A tyrosine, able both to pack with its ring and to hydrogen-bond through its hydroxyl, stands out on a largely helical face of the target, a bAvd-like domain-containing protein from Comamonadaceae. The rest of this face mixes hydrophobic side chains with polar and charged ones.

Target sequence: MALYSDLPIYKHGCDLLSLALDVQTQMPRIFKRSLGEKIHALCVDMLEAMAMANASRGNDRVQQLDTLLQHLRATTAMLRVSHNKRLISPKLWAESVELLDAVGSQAGGWRKQTVGNLSAAPAA

Starting design, an 87-residue minibinder: SRPRFNRSQFLPLLRSLRPFDEDGLEDVKEAVRDFERSGGSERDLRRRLERLLDRLFDDVDRRFRRNPNEGAQRQFDKLRRIFRFFL

A model of the two together, with the target as the first chain:
């Protein structure tokens, strides 16, 4: 494995991880240790799922991409709660929406491509 | 050919290690700063980072062996695995 990755989704995943660390900085201490820690852990889980999807193929890749999308939905929900409770700035929330959308679009597209490759059959 | 070192991908992973070994993390950060300041070879940076991260991982494993914490150990193992995929 290289020291870095050329995968576009991994770049956005790393940006999300960086954002999760910033989210923790903005939160009062009691939320850092609950909501903040969970958001950060989910961002790590997303990066792991991206790496596992990259290292796998076929149905195994689809499963990793579904895991990634489940983590993304949970992260989105927790960041929305953080926003609604005014625990993070409007600027940080806006940045999170952009990154969550980018990861979701890329994961969805990757999943669609992977599923399409599974149904590609040789000529009969 | 190898992808070039990408600081923006590497540093958030490093920051995520802080709860596990803050002192070992500072050595890794200094290696990155030395590379950026002096413009040394990416091959030498990679070798130095691999040595420093292996030491950090061994130190953290030793601390968990003495004082187990299942949840923290699982989170640490995920980070170690991510570093292995991208290093």
């Amino acid at each position: 494995m290289a020291l870095y990755s050329d995968l576009p989704i991994y770049k956005h995943g790393c940006d999300l991880l960086s954002l999760a660390l910033d989210v923790q900085t903005q939160m009062p201490r009691i939320f850092k240790r609950s909501l903040g820690e969970k958001i950060h852990a989910l961002c790590v889980d997303m990066l792991e799922a991206m790496a596992m999807a990259n290292a796998s193929r076929g149905n195994d890749r689809v499963q990793q991409l579904d895991t990634l999308l489940q983590h993304l939905r949970a992260t989105t929900a927790m960041l929305r709660v953080s926003h609604n409770k005014r625990l993070i700035s409007p600027k940080l929330w806006a940045e999170s929406v952009e990154l969550l959308d980018a990861v979701g679009s890329q994961a969805g597209g990757w999943r669609k491509q992977t599923v399409g490759n599974l149904s590609a059959a040789p000529a009969a | 050919s190898r992808p070039r070192f990408n600081r923006s991908q590497f540093l958030p992973l490093l920051r995520s290690l802080r709860p596990f070994d803050e002192d070992g993390l500072e050595d890794v950060k200094e290696a990155v700063r030395d590379f950026e300041r002096s413009g040394g070879s990416e091959r030498d940076l990679r070798r130095r980072l691999e040595r420093l991260l292996d030491r950090l991982f061994d130190d953290v494993d030793r601390r968990f062996r003495r004082n187990p914490n299942e949840g923290a150990q699982r989170q640490f193992d995920k980070l170690r695995r991510i570093f292995r995929f991208f290093l």

All structures and changes in binding described here are computed predictions, not measurements. The binder meets the target through helices 1 and 4 and its terminal loops. Every substitution is in the binder, and each mutant is compared with the incumbent, the best design up to that point.

Phe5→Met alters a loop residue that rests on target Leu3. The substitution is predicted to be strongly unfavorable for binding. The mutant has no reliable pose, so a need for the aromatic ring is only an inference.

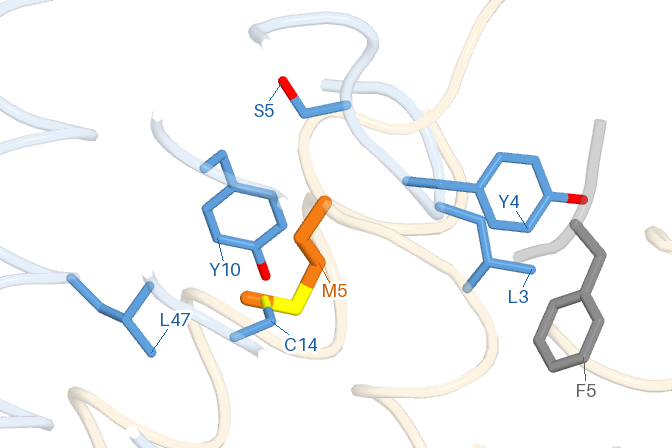
Phe5→Met is laid onto the earlier pose, with the old side chain gray, the new one orange and target residues, including Leu3, Tyr4 and Tyr10, blue. In every panel, a dashed line is a polar contact in that particular model; only those that persist from model to model count as bonds in the text.

Pro12→Ala, at a helix 1 position lying against target Leu17 and Ser18, appears to compromise predicted binding. No dependable pose emerges. Alanine may cover this patch less fully than the proline ring does.

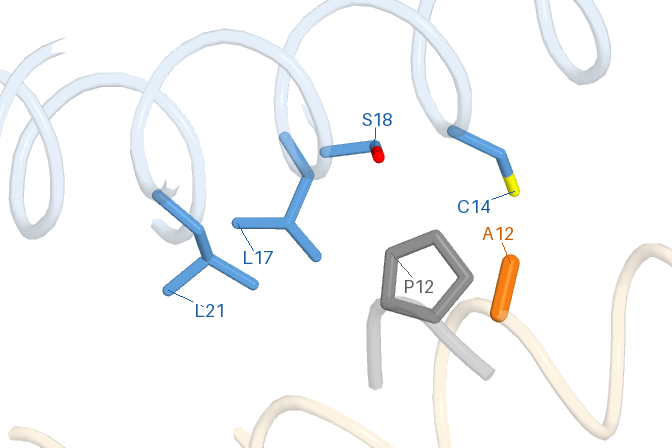
Pro12→Ala is shown with target Cys14, Leu17, Ser18 and Leu21.

Here Pro12→Met is examined, at the same contact with target Leu17 and Ser18. Modelled binding is greatly diminished, and the pose is again uncertain. Since both a smaller and a longer side chain lose, proline's compact shape or its restraint of the backbone probably matters.

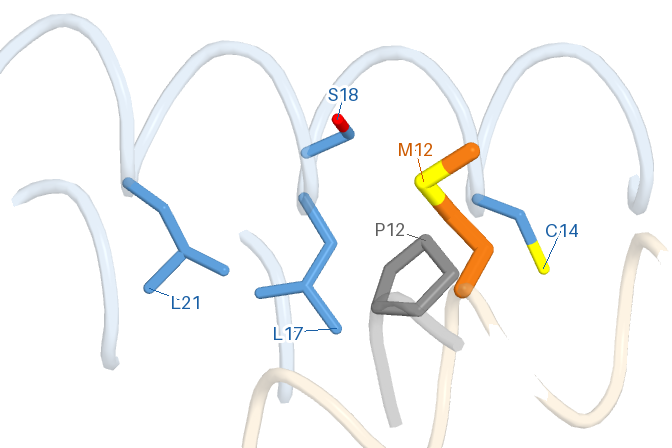
Pro12→Met is shown with target Cys14, Leu17, Ser18 and Leu21.

Phe10→Leu, Glu42→Ile and Gln75→Tyr come together. Binder Phe10 and Glu42 only graze target Leu3 and Tyr4, respectively, while Gln75 in helix 4 contacts target Ala41. In this mutant, the binder's computed hold is weaker. It cannot be placed with confidence, and no single substitution can be blamed.

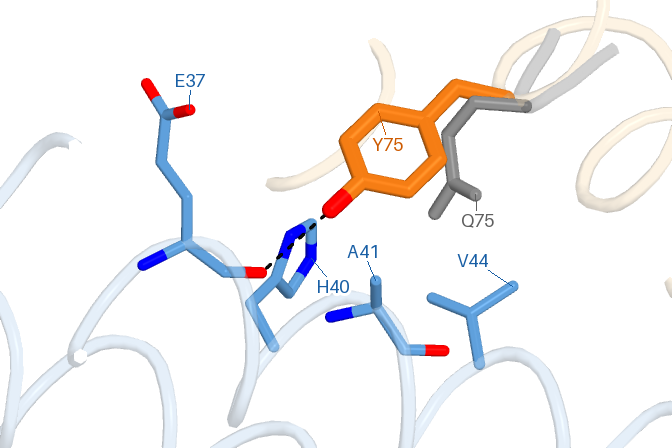
Gln75→Tyr is shown with target Glu37, His40, Ala41 and Val44.

Gln9→His replaces a helix 1 residue that hydrogen-bonds to the backbone of target Ser5 and lies against target Tyr10 and Cys14. The substitution is predicted to be unfavorable. Histidine touches target Ser5, Tyr10 and Lys11 but gives up the hydrogen bond and the Cys14 contact. Its rigid ring may fit less well than a slender, flexible amide.

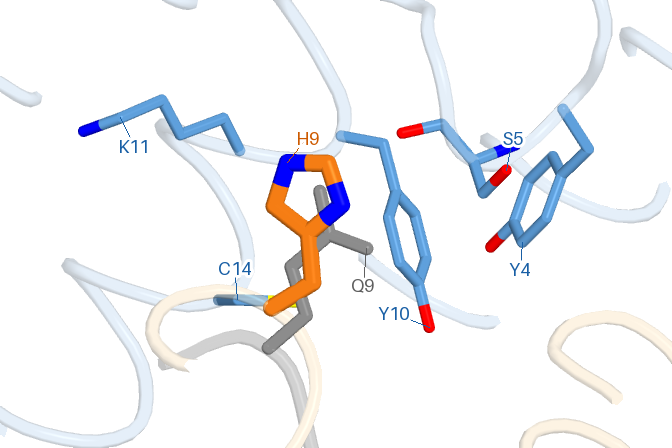
Gln9→His is shown with target Ser5, Tyr10, Lys11 and Cys14.

Gln9→Leu removes the same partner of target Ser5, Tyr10 and Cys14, and appears to compromise modelled binding. The pose moves, leucine meets target Lys11 and Cys14, and binder Pro12 leaves target Leu17. A branched, nonpolar side chain seems a poor substitute for glutamine despite its similar size.

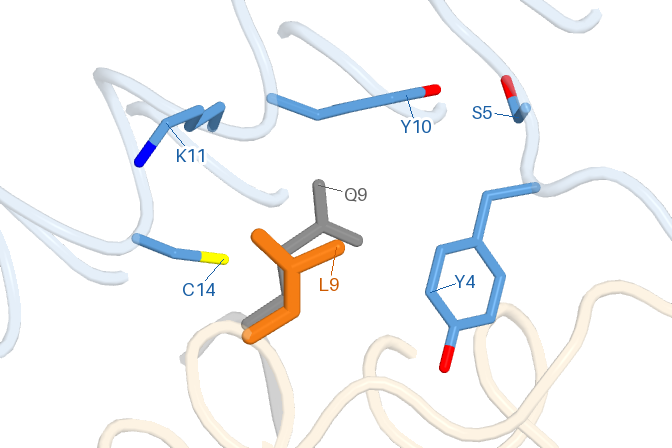
Gln9→Leu is shown with target Ser5, Tyr10, Lys11 and Cys14.

Here Glu42→Asp is examined, shortening a helix 3 side chain that just brushes target Tyr4. Predicted binding is enhanced, and the mutant replaces the starting design as the incumbent. Aspartate makes no lasting target contact, but the binder settles differently. Its Ser1 gains a backbone hydrogen bond to target Asn54, and its Pro3 and Leu13 reach target Tyr10 and Cys14, respectively. Binder Phe5 and Asn6 leave the target, and binder Gln9 loses its hydrogen bond. The benefit is probably indirect, and the contacts do not reveal why the pose moves.

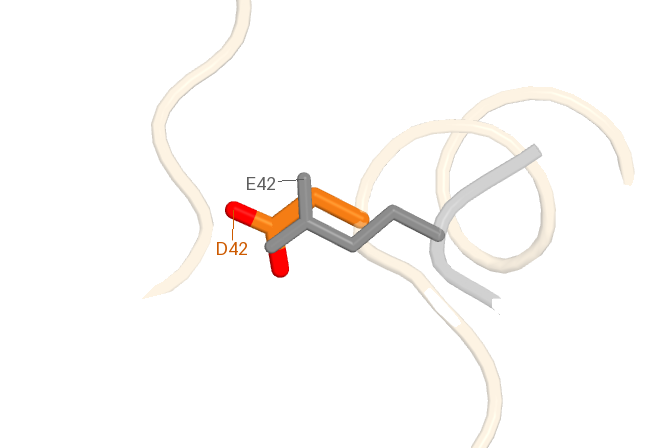
Glu42→Asp is shown with the old binder laid onto the new pose and no target residue near enough to draw.

Asn6→Gln lengthens a loop residue that now has no persistent target contact. In this mutant, the computed hold on the target is much weaker. Glutamine makes no stable contact either, and binder Phe85 parts from target Asn54. The contacts do not explain so large a loss.

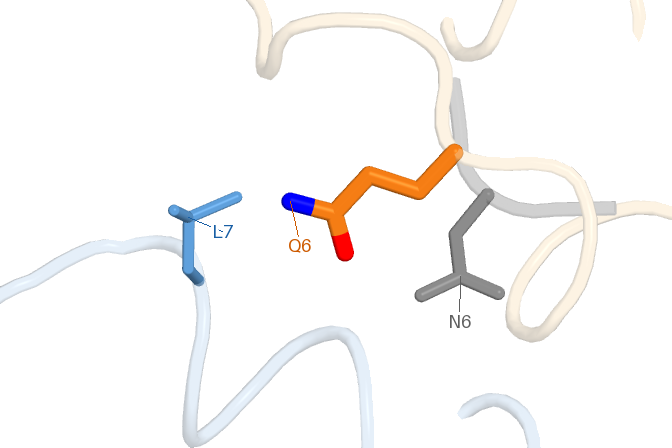
Asn6→Gln is shown with target Leu7.

Phe85→Ile replaces a helix 4 ring that spans target Tyr10, Ala51 and Asn54. The substitution is predicted to be strongly unfavorable. Isoleucine retains only Ala51, and as the pose shifts, binder Ser1, Pro3 and Leu13 lose their recently acquired contacts, though others form. The ring's reach may support this particular orientation.

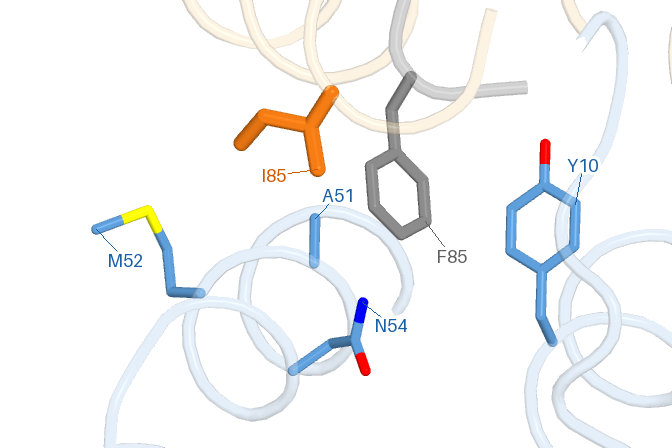
Phe85→Ile is shown with target Tyr10, Ala51, Met52 and Asn54.

Pro3→Phe, Gln75→Met and Phe86→Leu come together. Binder Pro3 touches target Tyr10, Gln75 skims target His40, Ala41 and Val44, and Phe86 lies against target Tyr10, Cys14 and Leu47. The combination appears to boost predicted binding, and all three substitutions join Asp42 in the incumbent. Binder Phe3 has no steady partner, Met75 settles on target Ala41 and Val44, and Leu86 meets target Tyr4, Ser5 and Tyr10. Binder Arg2, Gln9 and Pro12 also pick up target Leu3, Tyr10 and Leu17, respectively. Methionine plausibly suits its small hydrophobic patch better than glutamine, but its contribution is not isolated.

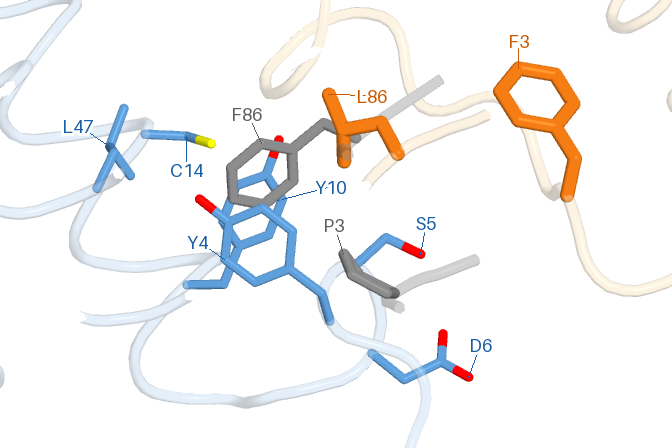
Phe86→Leu and Pro3→Phe are shown with target Tyr4, Ser5, Tyr10, Cys14 and Leu47.

Here Met75→Phe is examined, at the contact with target Ala41 and Val44. Modelled binding is sharply diminished. Phenylalanine keeps both partners and adds target His40, while binder Arg2 loses target Leu3. Touching more of the target need not mean a better fit, and the stiff ring may be too bulky here.

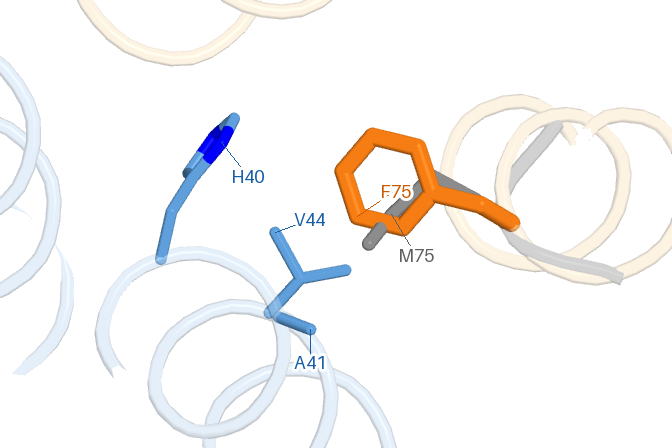
Met75→Phe is shown with target His40, Ala41 and Val44.

Leu13→Asn changes a helix 1 residue that sits against target Leu17. In this mutant, the expected hold is far weaker, and no reliable pose is found. A polar amide probably cannot replace the hydrophobic contact between leucines, and asparagine also tends to destabilize helices.

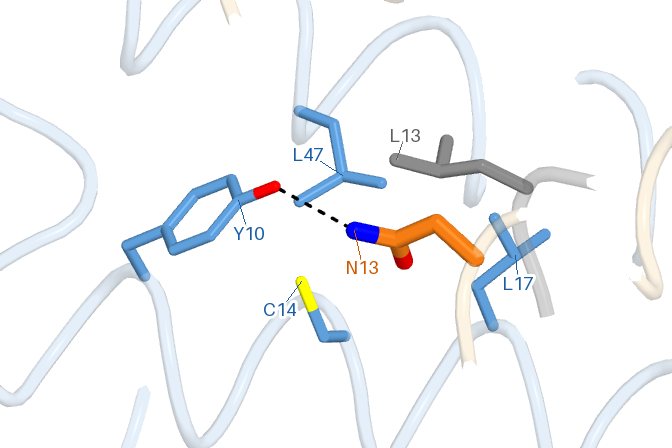
Leu13→Asn is shown with target Tyr10, Cys14, Leu17 and Leu47.

Pro12→Arg, Ile82→Tyr and Phe85→Trp come together. Binder Pro12 contacts target Leu17 and Ser18, Ile82 contacts target Leu47 and Glu48, and Phe85 now covers target Tyr4, Ala51, Met52 and Ala55. The combination is predicted to be strongly unfavorable and leaves the pose unresolved. All three side chains grow, so crowding is plausible, though their effects cannot be separated.

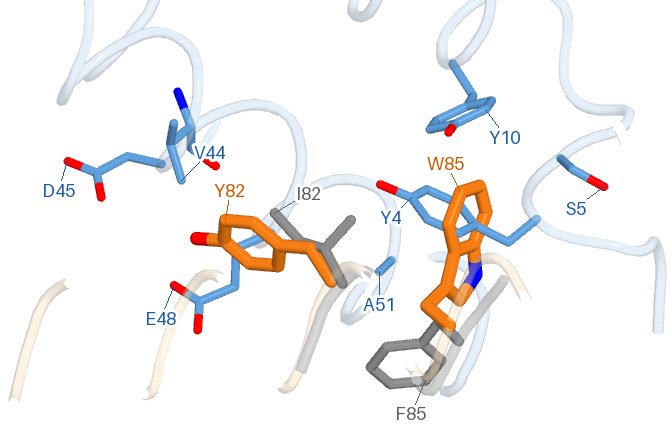
Ile82→Tyr and Phe85→Trp are laid onto the earlier pose beside target Tyr4, Tyr10, Val44, Glu48 and Ala51.

Gln9→His, Arg81→His and Leu86→Gln span both interface helices. Binder Gln9 touches target Tyr10 and Cys14, Arg81 forms a salt bridge with target Glu48, and Leu86 rests on target Tyr4, Ser5 and Tyr10. The set appears to compromise computed binding severely, with no trustworthy pose. A mostly uncharged histidine would likely weaken the salt bridge, and glutamine offers the tyrosines less nonpolar surface, but neither effect is isolated.

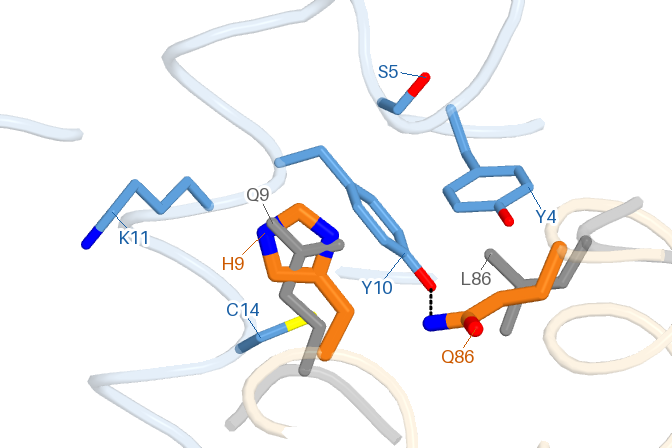
Gln9→His and Leu86→Gln are shown with target Tyr4, Ser5, Tyr10 and Cys14.

Here Gln9→Phe, Arg81→Ile and Leu86→Met are examined, altering the same contacts around target Tyr10 and the bridge to target Glu48. Predicted binding is greatly diminished, and the binder's placement is uncertain. Removal of arginine's positive charge is again a possible cause, although either accompanying substitution could contribute.

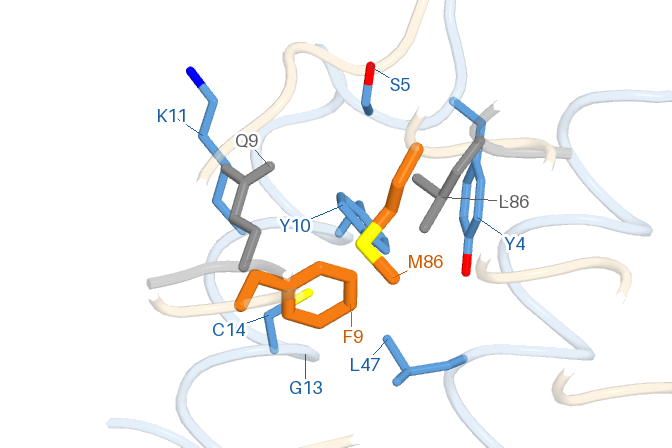
Gln9→Phe and Leu86→Met are laid onto the earlier pose beside target Tyr4, Ser5, Tyr10 and Cys14.

Gln9→Tyr changes the partner of target Tyr10 and Cys14 on its own. In this mutant, the modelled hold is weaker. The new ring meets target Ser5, Lys11 and Cys14, while binder Leu86 loses target Ser5 and Tyr10, suggesting that the ring displaces it. Glutamine is preferred even without its original hydrogen bond, so its shape probably matters.

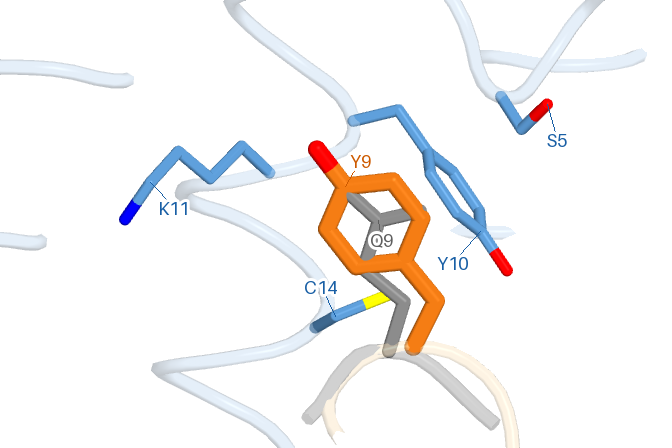
Gln9→Tyr is shown with target Ser5, Tyr10, Lys11 and Cys14.

Phe85→Ile is now made in the current incumbent, where the ring covers target Tyr4, Ala51, Met52 and Ala55. The substitution is predicted to be favorable for binding and is carried forward. Isoleucine keeps only Tyr4, while binder Met75 gains target His40. The contacts do not fully explain the reversal from its earlier large loss. The intervening substitutions, including the adjacent Leu86, may let helix 4 seat well without the ring.

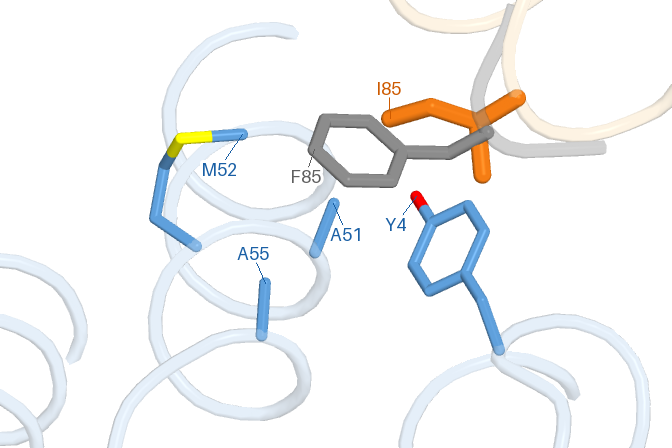
Phe85→Ile is shown with target Tyr4, Ala51, Met52 and Ala55.

Arg2→Ile, Met75→Ile and Ile82→Lys come together. Binder Arg2 touches target Leu3, Met75 lies across target His40, Ala41 and Val44, and Ile82 rests on target Leu47. The combination appears to compromise predicted binding severely and yields no dependable pose. A charge beside target Leu47 is a plausible cost, but the other substitutions may share responsibility.

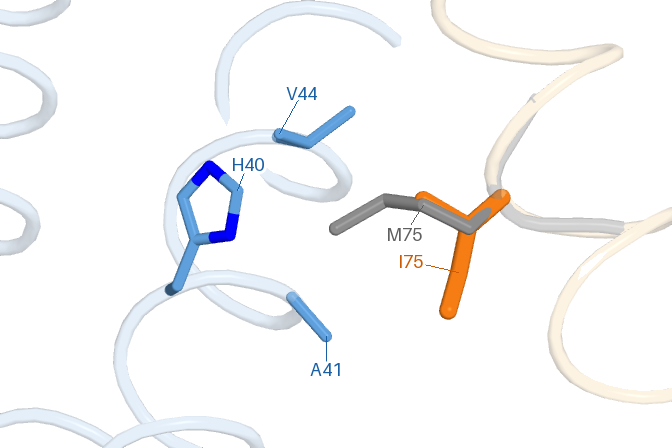
Met75→Ile is laid onto the earlier pose beside target His40, Ala41 and Val44.

The best design overall carries Pro3→Phe, Glu42→Asp, Gln75→Met, Phe85→Ile and Phe86→Leu. Its predicted binding is far better than that of the starting design, and its interface is modelled with confidence.

Final sequence: SRFRFNRSQFLPLLRSLRPFDEDGLEDVKEAVRDFERSGGSDRDLRRRLERLLDRLFDDVDRRFRRNPNEGAQRMFDKLRRIFRILL

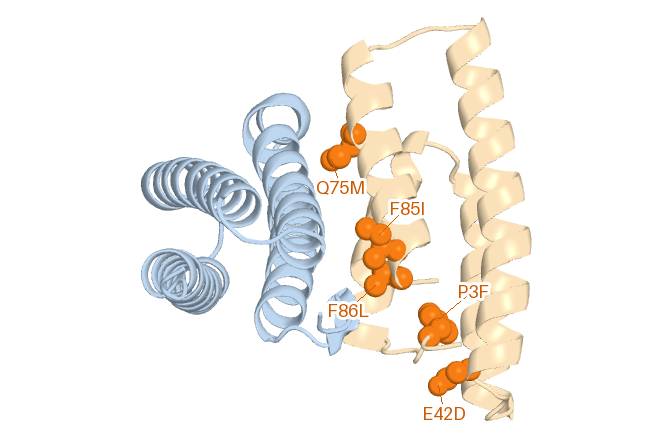
The whole final complex is shown with the target pale blue, the binder pale orange and the side chains that differ from the start as orange spheres.

Against this target, the predictions favor moderately sized hydrophobic side chains on two helices, supported by polar pairings. On binder helix 1, they favor a slender Gln9 against target Tyr10 and Cys14, a compact Pro12 against target Leu17 and Ser18, and a nonpolar Leu13 against target Leu17. On binder helix 4, they favor a flexible Met75 over target His40, Ala41 and Val44, with aliphatic Ile85 on target Tyr4 and Leu86 on target Tyr4 and Tyr10.

Binder Ile82 on target Leu47 and the salt bridge from binder Arg81 to target Glu48 also seem worth keeping, although they are changed only in combinations. The interface is completed by contacts that no substitution tests: salt bridges from binder Arg15 and Lys78 to target Asp22 and Asp45, a hydrogen bond from binder Ser16 to target His40, and binder Leu79 against target Val44.

The predictions disfavor rings at binder positions 9 and 75, leucine at 9, replacement of proline at 12, and polar side chains in place of the hydrophobic contacts. They also caution against treating positions without steady contacts, such as binder 6 and 42, as free to vary. The preference at binder position 85 depends on context, with isoleucine favored only once Phe3, Met75 and Leu86 are in place.